Designing an antibody Fv against a Desulfobacter DUF2442 domain-containing protein

The target, whose residues are written without a prefix: MCANAITAKNRTSFVEPPITPCMPWRIQQLKVLPDYRLFVRFLDGVEGYVNMKQFLFSDRAGIFAKLRDLETFSRATLVYGAVTWPEELDLAPDAMYEQIKASGQWNLDG

The starting Fv, with heavy (H:) and light (L:) chains each numbered sequentially: VH: QVQLVQSGAEVRKPGASVKVSCKASGDTFTQYSISWVRQAPGQGLEWMGSIFASIGHPAYAQKFQGRVTITADESTSTAYMELSSLRSEDTAIYYCARRLPFLYHFDSWGKGTLVTVSS VL: DIQMTQSPSTLSASIGDRVTITCRASEGIRYRLAWYQQKPGKAPKLLIYKAKRLESGAPSRFSGSGSGTDFTLTISSLQPDDFATYYCQQNLNGPVTFGGGTKLEIK

Modelled complex:
């Protein structure tokens, strides 16, 4: 189970995000905000914003281009601690965690 | 399509260090992760660590913590892996592999860099 | 860490055979599993992502199935070009981990 690995190996886990199998990047709370933004809080208390507008309206959005529709965007939920939209469209949370930890936000670029 | 170009083969003696490079080119994504994955002769794939190029914060497998340093130079789109205190068991092919930060898999691999550690 | 147990470690099969390779995760990873093919002297190459989606350019005889903890790679009719080692991989929780590999040998 993941709690023991954190306790035994990472005495600095509250000072810096640990490299921990217990998934500091598992999202606990998600709020959909206006203008293609999300607020997320992770299990270790790290929190911040994801700004997706630039990425979604770029020519590199790919399968994420369907999220340009705000109704579809607003259907974001948490599945296994990751932001997920219908049809299994999800964001890997590890990069999100690291970006938010570093600067309070993750601005996806296109 | 992205291409990952790795530096050439290296030969080192035990106790030395080696630094391998991985340059990304061929698409316009600026946010990506580079992982380093090694494969000793006849063995499987072993993840060593990764770095998110845009923020420069590495993550390391516990086995390599303290011996490996992964860095990135965003201006040249190049990641580096340095492994210190080399042993004969570190003889392996060292691959770099790219993941876009919103994906769960590696979408591109370098051709590998053979590092041979022998006395 | 999520451990990936791959079986069998070695498999011998004839051209035309249906081949099945399995991968088990030590905890649920839903559909976030990839399969790679590696030929001798070459880098791994992505075949399947999200457990069942075929990568562009991969032969249609390859398919993936499963979710949660139990996953399967299937080759519907084995071809000579399929001689390789196959690895599963997860990147959901904790460090990236690979299965131990399945070496496919053609009889």
């Amino acid at each position: 189970m993941c709690a023991n690995a954190i306790t035994a190996k990472n005495r600095t886990s509250f000072v810096e995000p640990p490299i921990t199998p217990c998934m500091p990047w598992r999202i606990q709370q998600l709020k959909v905000l206006p203008d293609y933004r999300l607020f997320v809080r992770f299990l270790d208390g790290v929190e911040g914003y994801v700004n997706m507008k630039q990425f979604l309206f770029s020519d590199r959005a790919g399968i994420f281009a369907k999220l340009r529709d705000l109704e579809t965007f607003s259907r974001a939920t948490l599945v296994y601690g990751a932001v997920t939209w219908p049809e299994e469209l999800d964001l890997a949370p590890d990069a999100m965690y690291e970006q938010i930890k570093a600067s309070g936000q993750w601005n996806l670029d296109g | 399509q992205v291409q990952l170009v790795q530096s050439g083969a290296e030969v080192r003696k035990p106790g030395a260090s080696v630094k391998v490079s991985c340059k990304a080119s061929g698409d316009t994504f600026t946010q990506y992760s580079i992982s380093w994955v090694r494969q000793a002769p006849g063995q499987g794939l072993e993840w060593m660590g990764s770095i998110f190029a845009s923020i420069g914060h590495p993550a390391y497998a516990q086995k390599f913590q303290g011996r490996v340093t992964i860095t990135a130079d965003e201006s040249t789109s190049t990641a580096y892996m340095e492994l210190s205190s080399l042993r004969s068991e570190d003889t392996a092919i060292y691959y770099c592999a790219r993941r876009l930060p919103f994906l769960y898999h590696f979408d591109s691999w370098g051709k590998g860099t053979l590092v041979t550690v022998s006395s | 860490d999520i451990q990936m147990t791959q079986s069998p470690s070695t498999l011998s099969a004839s051209i035309g055979d249906r081949v099945t390779i399995t991968c088990r995760a030590s905890e649920g990873i839903r559909y976030r599993l990839a399969w790679y093919q590696q030929k001798p002297g070459k880098a791994p190459k992505l075949l399947i992502y999200k457990a069942k989606r075929l990568e562009s350019g991969a032969p249609s005889r390859f398919s993936g199935s499963g979710s949660g903890t139990d996953f399967t790679l299937t080759i519907s009719s084995l071809q000579p070009d399929d001689f390789a080692t196959y690895y599963c991989q997860q990147n959901l929780n904790g460090p990236v981990t690979f299965g131990g590999g399945t070496k496919l040998e053609i009889k």

Nothing here is measured: every structure and every effect on binding is a computed prediction.

Round 1. True or false: H:p.Tyr104Phe with L:p.Tyr31Phe costs the binder some predicted binding? False; it gains binding, and this variant becomes the current lead. Both tyrosines, in CDR-H3 and CDR-L1, lose their hydrogen bonds to Asp90. H:Phe104 still lies against Asp90, Leu91 and Ala92 and adds Pro93, while L:Phe31 stays on Glu88 and Asp90. The pose shifts, giving up CDR-H1 contacts with Arg60 and Asp109 and gaining others at Met23, Tyr80 and Glu98. Ring packing may matter more here than the hydroxyls, though neither swap is isolated.

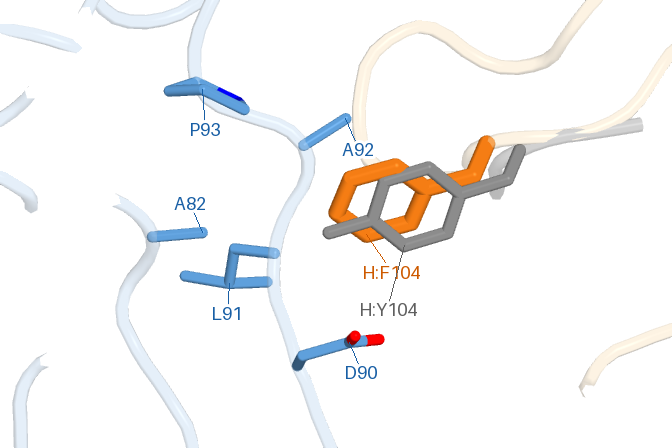
H:p.Tyr104Phe beside Asp90, Leu91, Ala92 and Pro93, with the old side chain gray, the new one orange and target residues blue. The close-ups each come from a single predicted structure, whose polar contacts are dashed; a bond that most other predictions lack is treated as absent in the text.

Round 2. Does the variant with L:p.Arg30Ser and L:p.Phe31Pro retain, exceed or fall short of the current lead's predicted binding? It retains it, and the lead is unchanged. These smaller CDR-L1 residues let go of Val79 and Asp90, only grazing Tyr80 and keeping Glu88. New contacts with Arg26, including a salt bridge from L:Glu27, may compensate.

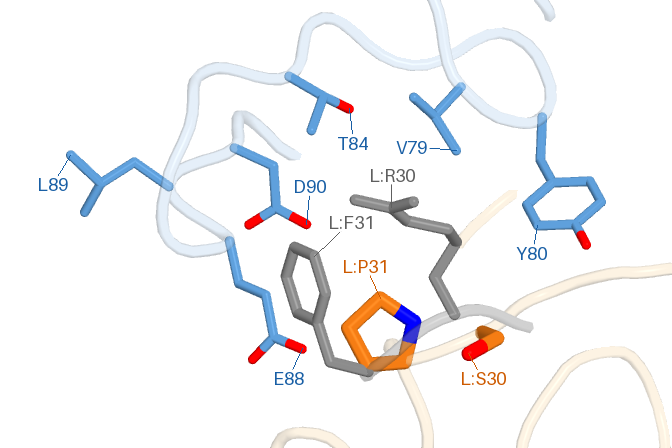
L:p.Arg30Ser and L:p.Phe31Pro near Val79, Tyr80, Glu88 and Asp90.

Round 3. In your opinion, does H:p.Phe102Tyr push predicted affinity up or down? Up, and the swap is carried forward. This CDR-H3 residue keeps its packing against the aromatic helix residues Phe55 and Phe64 and its backbone hydrogen bond with Ala92, but loses Leu91 and Trp106. The added hydroxyl has no evident partner, so the contacts do not explain the gain.

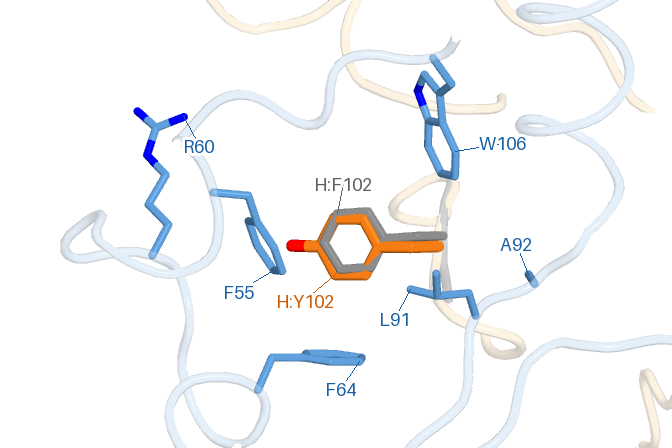
H:p.Phe102Tyr among Phe55, Phe64, Leu91, Ala92 and Trp106.

Round 4. Do H:p.Tyr102Phe, L:p.Phe31Tyr and L:p.Arg53Lys together do anything to predicted binding? Yes, they weaken it greatly, and the lead stays. H:Phe102 regains Leu91 and Trp106, and L:Tyr31 trades packing on Thr84 for a hydrogen bond to Asp90. In CDR-L2, L:Lys53 escapes the like charge of Lys66 but leaves Ile63, as does L:Lys50. Undoing earlier swaps plausibly contributes, although the blame cannot be divided.

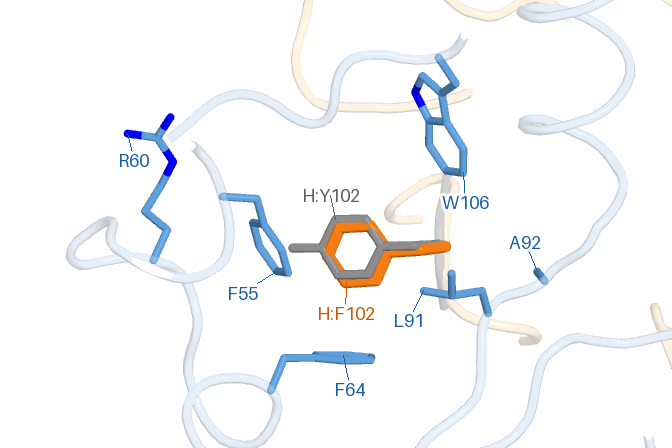
H:p.Tyr102Phe among Phe55, Phe64, Leu91, Ala92 and Trp106.

Round 5. Does combining H:p.Pro101Tyr, H:p.Tyr102Leu and L:p.Asn93Asp help or hurt predicted binding? Neither, so the lead stands. H:Tyr101 adds Gln99 to the proline's contacts with Ala95 and Trp106. H:Leu102 preserves the contacts with Phe55, Phe64 and Ala92, suggesting that a ring is not essential there. In CDR-L3, L:Asp93 exchanges hydrogen bonds to Trp25 and Tyr80 for a salt bridge with Arg26. Gains and losses may cancel.

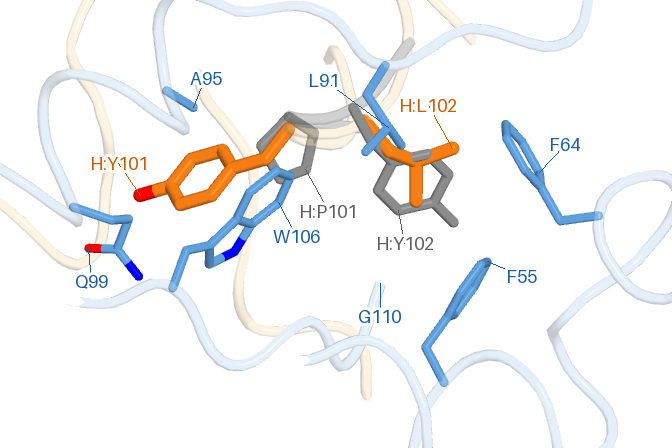
H:p.Pro101Tyr and H:p.Tyr102Leu near Phe55, Phe64, Ala95, Gln99 and Trp106.

Round 6. Is the Fv a worse binder than the current lead after H:p.Phe104Tyr, L:p.Arg30Lys and L:p.Arg32Ile? Yes, it is predicted to bind worse and is set aside. H:Tyr104 recovers hydrogen bonds to Asp90 and the Leu91 backbone, and L:Lys30 adds polar links to Thr84 and Asp90. However, L:Ile32 cannot replace the arginine's salt bridge with Asp90 or its hydrogen bonds to Thr84 and the Val79 backbone. Losing that CDR-L1 network is a likely cost.

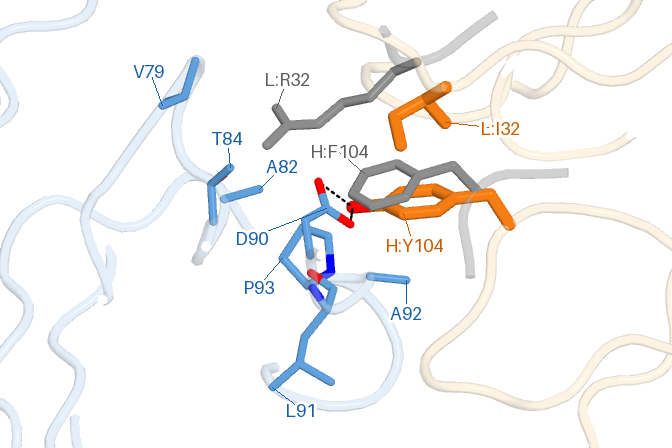
H:p.Phe104Tyr and L:p.Arg32Ile around Val79, Thr84, Asp90 and Leu91.

Round 7. True or false: L:p.Pro95Tyr costs the binder some predicted binding? True, binding is lost, and the proline stays. In CDR-L3, proline rests on Met23, and tyrosine reaches both Met23 and Trp25. The extra contact does not account for a loss; perhaps proline's rigid backbone helps shape the loop.

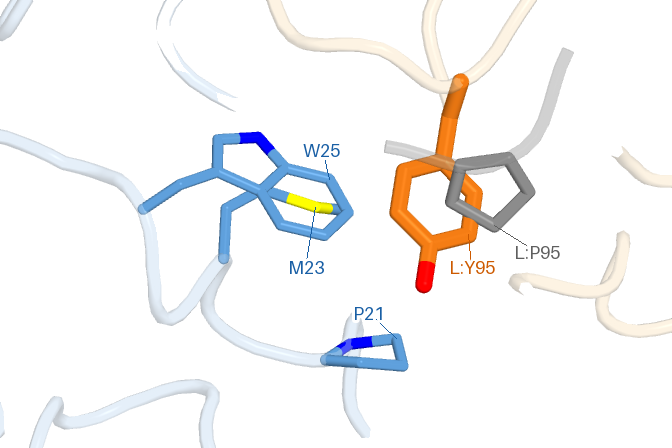
L:p.Pro95Tyr beside Pro21, Met23 and Trp25.

Round 8. Does the H:p.His57Tyr variant retain, exceed or fall short of the current lead's modelled binding? It retains it without displacing the lead. Either ring lies against Glu98 from CDR-H2, but only histidine makes a hydrogen bond to it. That bond appears dispensable while the packing remains.

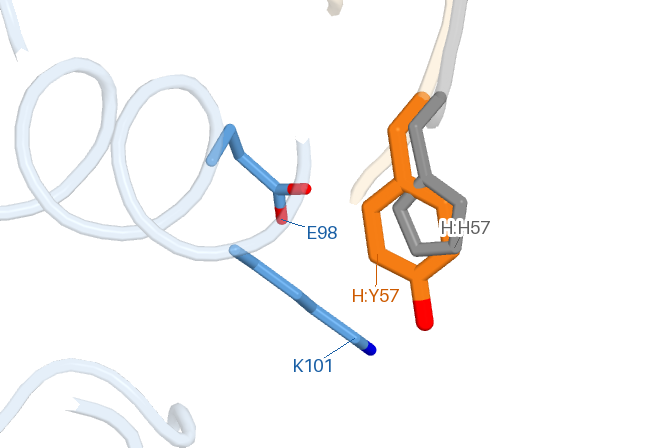
H:p.His57Tyr beside Glu98 and Lys101.

Round 9. Would you expect L:p.Glu27Leu, L:p.Phe31Lys and L:p.Arg32Ile to push affinity up or down? Far down in the prediction, so none is kept. L:27 has no stable target contact either way. L:Lys31 forms a salt bridge with Glu88 but gives up Thr84 and Asp90, and the bridge from L:Lys52 to Glu88 disappears. L:Ile32 touches Asp90 without the arginine's charge or hydrogen bonds. Both variants with this isoleucine lose ground, which implicates it without isolating it.

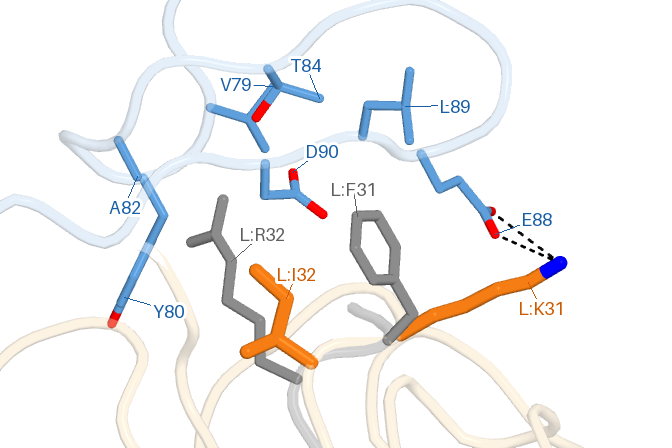
L:p.Phe31Lys and L:p.Arg32Ile near Val79, Thr84, Glu88 and Asp90.

Round 10. Do H:p.Ile55Thr, H:p.Pro101Tyr and L:p.Phe31Tyr change predicted binding at all? Yes, they weaken it sharply, and the lead holds. In CDR-H2, the smaller H:Thr55 keeps Glu98 but loses Gln99. H:Tyr101 meets Ala95 and Trp106, as proline does, while L:Tyr31 again trades Thr84 for a hydrogen bond to Asp90. Since H:Tyr101 is tolerated in round 5, suspicion leans toward the other swaps.

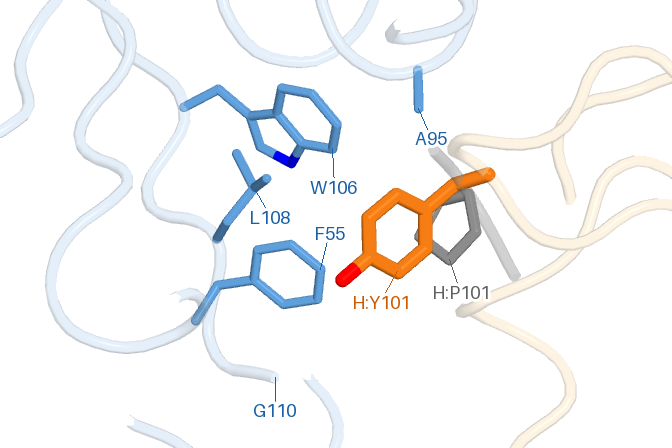
H:p.Pro101Tyr near Phe55, Ala95 and Trp106.

Round 11. Does H:p.Ile55Arg with H:p.Phe104Val help or hurt? It hurts predicted binding badly, and the pair is dropped. H:Arg55 keeps Gln99 but leaves Glu98, forming no salt bridge despite the opposite charges. H:Val104 merely brushes Ala92, whereas phenylalanine covers the stretch from Asp90 to Pro93. Valine is probably too short for this surface, though CDR-H2 also loses neighboring contacts with Glu98 and Gln99.

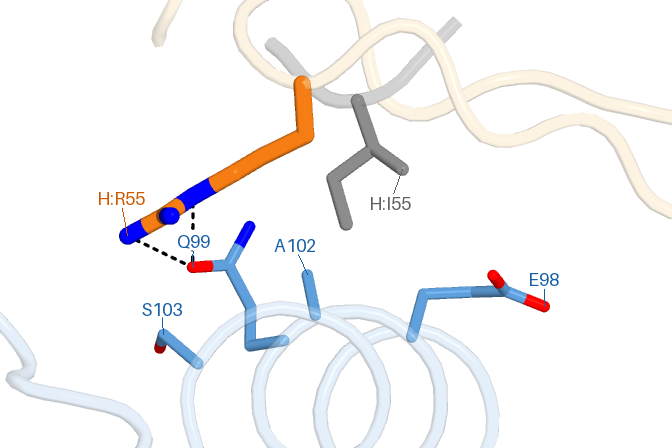
H:p.Ile55Arg beside Glu98, Gln99 and Ala102.

Round 12. Is the Fv a worse binder after L:p.Arg30Met? No, it is predicted to bind about the same, and the lead is unchanged. Methionine lies on Val79 and Tyr80, as arginine does, and also reaches Thr84. Together with the serine in round 2, this suggests that L:30 needs no positive charge.

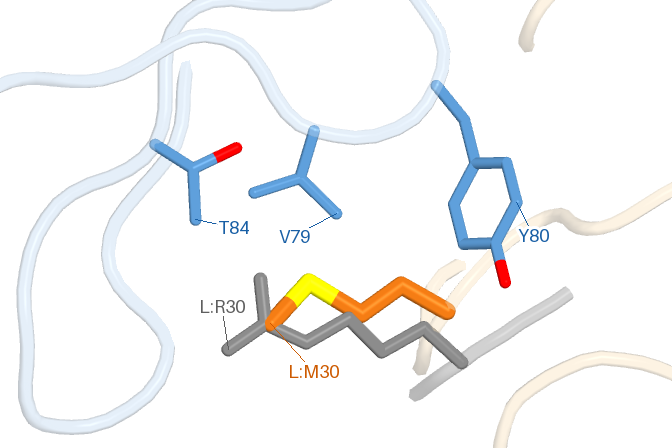
L:p.Arg30Met beside Val79, Tyr80 and Thr84.

Round 13. True or false: H:p.Tyr102Asp, H:p.Phe104Leu and L:p.Asn93Ile together cost predicted binding? True, a great deal is lost, and the lead stays. The original residues contact Phe55, Phe64 and Ala92; Asp90 through Pro93; and Trp25 and Tyr80, respectively. The variant cannot be placed reliably on the target, so its contacts are unknown. A short, charged aspartate would plausibly suit the aromatic patch poorly, but any of these swaps may contribute.

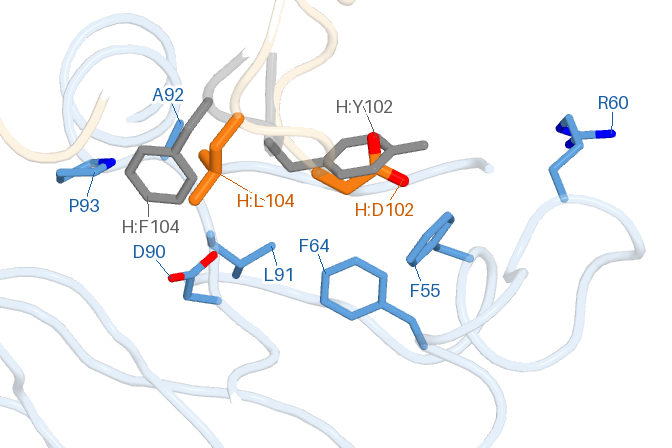
H:p.Tyr102Asp and H:p.Phe104Leu, drawn with Phe55, Phe64, Asp90, Leu91, Ala92 and Pro93.

Round 14. Does the H:p.Tyr102Trp variant retain, exceed or fall short of the current lead's computed binding? It retains it, and tyrosine stays. Tryptophan keeps Phe55, Phe64 and the backbone bond with Ala92, and adds Trp106. The site seems to have room for a larger ring without rewarding it.

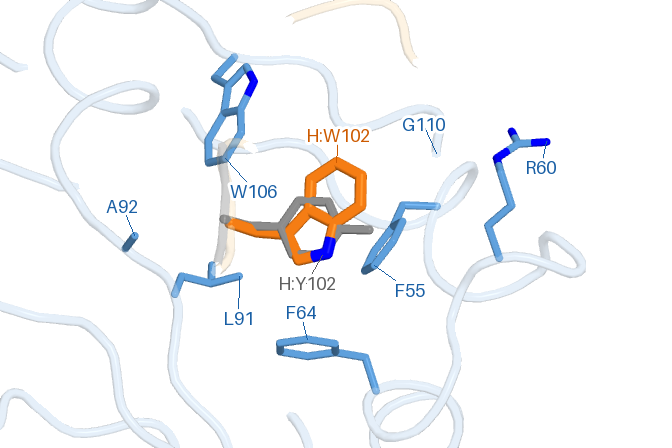
H:p.Tyr102Trp among Phe55, Phe64, Ala92 and Trp106.

Round 15. What is your view: does L:p.Phe31Asn move predicted affinity up or down? Down, so phenylalanine remains. Its ring spreads over Thr84, Glu88 and Asp90, whereas asparagine only skims the acidic pair. Lost packing is a plausible cause, yet proline is tolerated alongside L:Ser30 in round 2, so size alone cannot be the explanation.

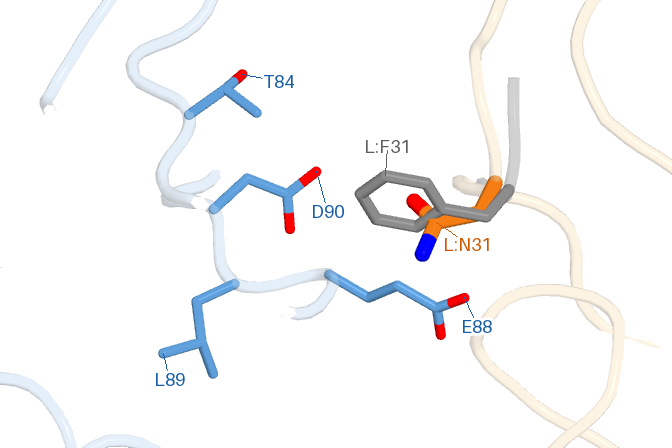
L:p.Phe31Asn beside Thr84, Glu88 and Asp90.

Round 16. Does L:p.Phe31Met with L:p.Gly94Arg do anything to modelled binding? Yes, it weakens it, and neither swap is kept. L:Met31 retains only Glu88 of the ring's partners. In CDR-L3, where glycine hardly meets Met23 and Trp25, L:Arg94 leans on Trp25 and forms a salt bridge with the target's Asp94. That bridge may fail to offset the reduced packing or the loss of a flexible glycine.

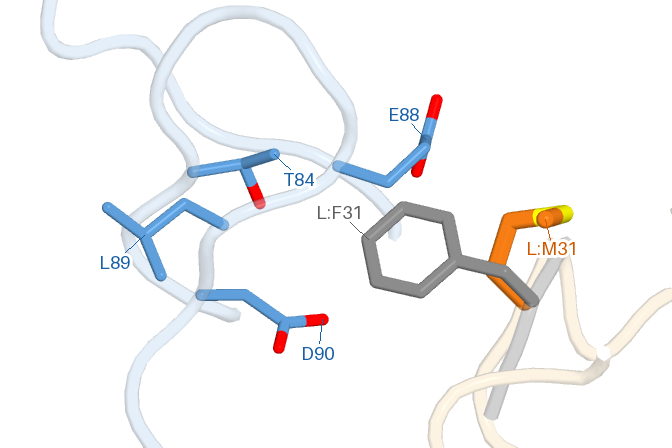
L:p.Phe31Met beside Thr84, Glu88 and Asp90.

Round 17. Do H:p.Phe29Ser, H:p.Phe52Tyr and H:p.Leu103Met together help or hurt predicted binding? They help, and all three enter the current lead. In CDR-H2, H:Tyr52 keeps Ala95 and Glu98 and leaves Asp94 for Gln99, with which it both packs and hydrogen bonds. H:Ser29 grazes Arg60, where phenylalanine has no lasting contact, and H:Met103 rests on Phe64 just as leucine does. H:Gln31 also gains a hydrogen bond to Trp106. The bond to Gln99 is an appealing explanation, but no swap is tested alone.

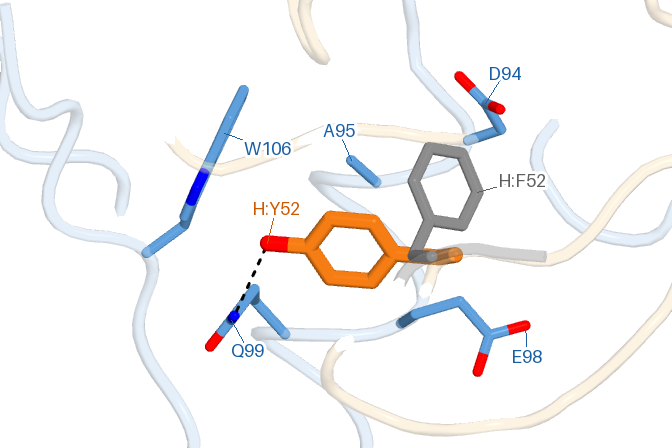
H:p.Phe52Tyr near Asp94, Ala95, Glu98 and Gln99.

Round 18. Is the Fv a worse binder than the current lead after H:p.Ser33Ile, H:p.Pro101Arg and H:p.Tyr102Lys? Yes, it is predicted to bind worse, and the lead holds. In CDR-H1, H:Ile33 remains at the fringe of Asp94 and now Ala95. H:Arg101 adds Ala95 to the Trp106 contact. H:Lys102 keeps Phe55, Phe64 and Ala92 and adds a hydrogen bond to the Gly110 backbone. These contacts do not explain the decline, though placing positive charges against a largely nonpolar surface may be costly.

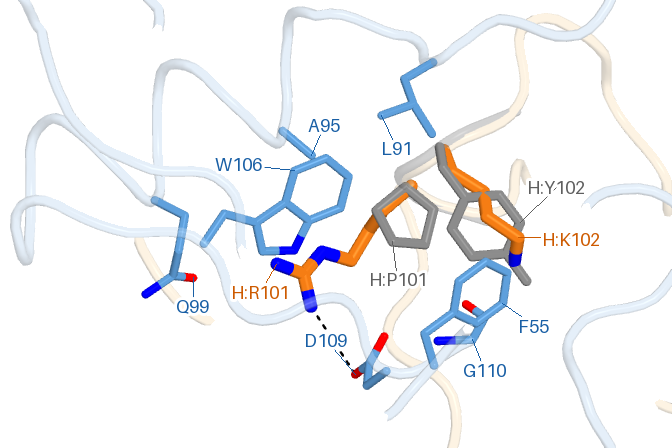
H:p.Pro101Arg and H:p.Tyr102Lys near Phe55, Ala95, Trp106 and Gly110.

The best design overall comes from round 17 and is predicted to bind far better than the start, with a confidently modelled interface. It carries H:p.Phe29Ser, H:p.Phe52Tyr, H:p.Phe102Tyr, H:p.Leu103Met, H:p.Tyr104Phe and L:p.Tyr31Phe.

Its sequence is: VH: QVQLVQSGAEVRKPGASVKVSCKASGDTSTQYSISWVRQAPGQGLEWMGSIYASIGHPAYAQKFQGRVTITADESTSTAYMELSSLRSEDTAIYYCARRLPYMFHFDSWGKGTLVTVSS VL: DIQMTQSPSTLSASIGDRVTITCRASEGIRFRLAWYQQKPGKAPKLLIYKAKRLESGAPSRFSGSGSGTDFTLTISSLQPDDFATYYCQQNLNGPVTFGGGTKLEIK

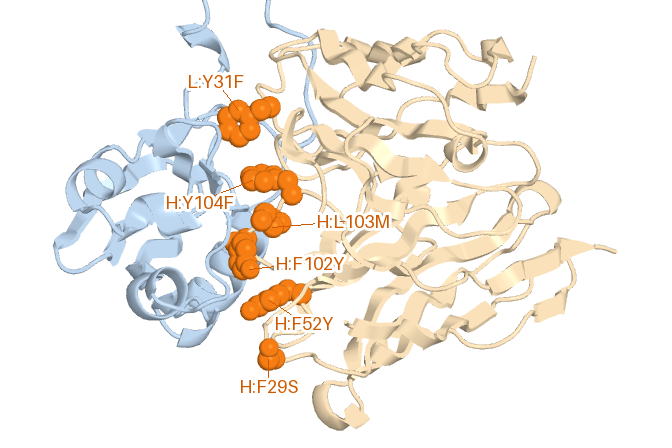
The whole final complex, with the target pale blue, the binder pale orange and side chains that differ from the start as orange spheres.

What does this target want from a binder? The predictions favor large, uncharged side chains in CDR-H3. Tyrosine at H:102, against Phe55 and Phe64, is the only gain traced to a single swap; tryptophan matches it, and leucine is tolerated in combination. Phenylalanine at H:104 covers Asp90 through Pro93. In CDR-H2, the favored design sets H:Tyr52 and H:Ile55 against the helix bearing Ala95, Glu98 and Gln99.

On the light chain, the predictions favor phenylalanine at L:31, over Thr84, Glu88 and Asp90, beside an arginine at L:32 that pairs with Asp90. Proline is preferred to tyrosine at L:95, near Met23, while L:30 and H:57 accept some variation.

The predictions discourage asparagine at L:31 and, on evidence from combined swaps, charges at H:102, smaller side chains at H:104, tyrosine at L:31 or H:104, and replacing L:Arg32 or H:Ile55. Above all, they favor preserving this packing and the L:Arg32 network over simply adding hydrogen bonds or salt bridges.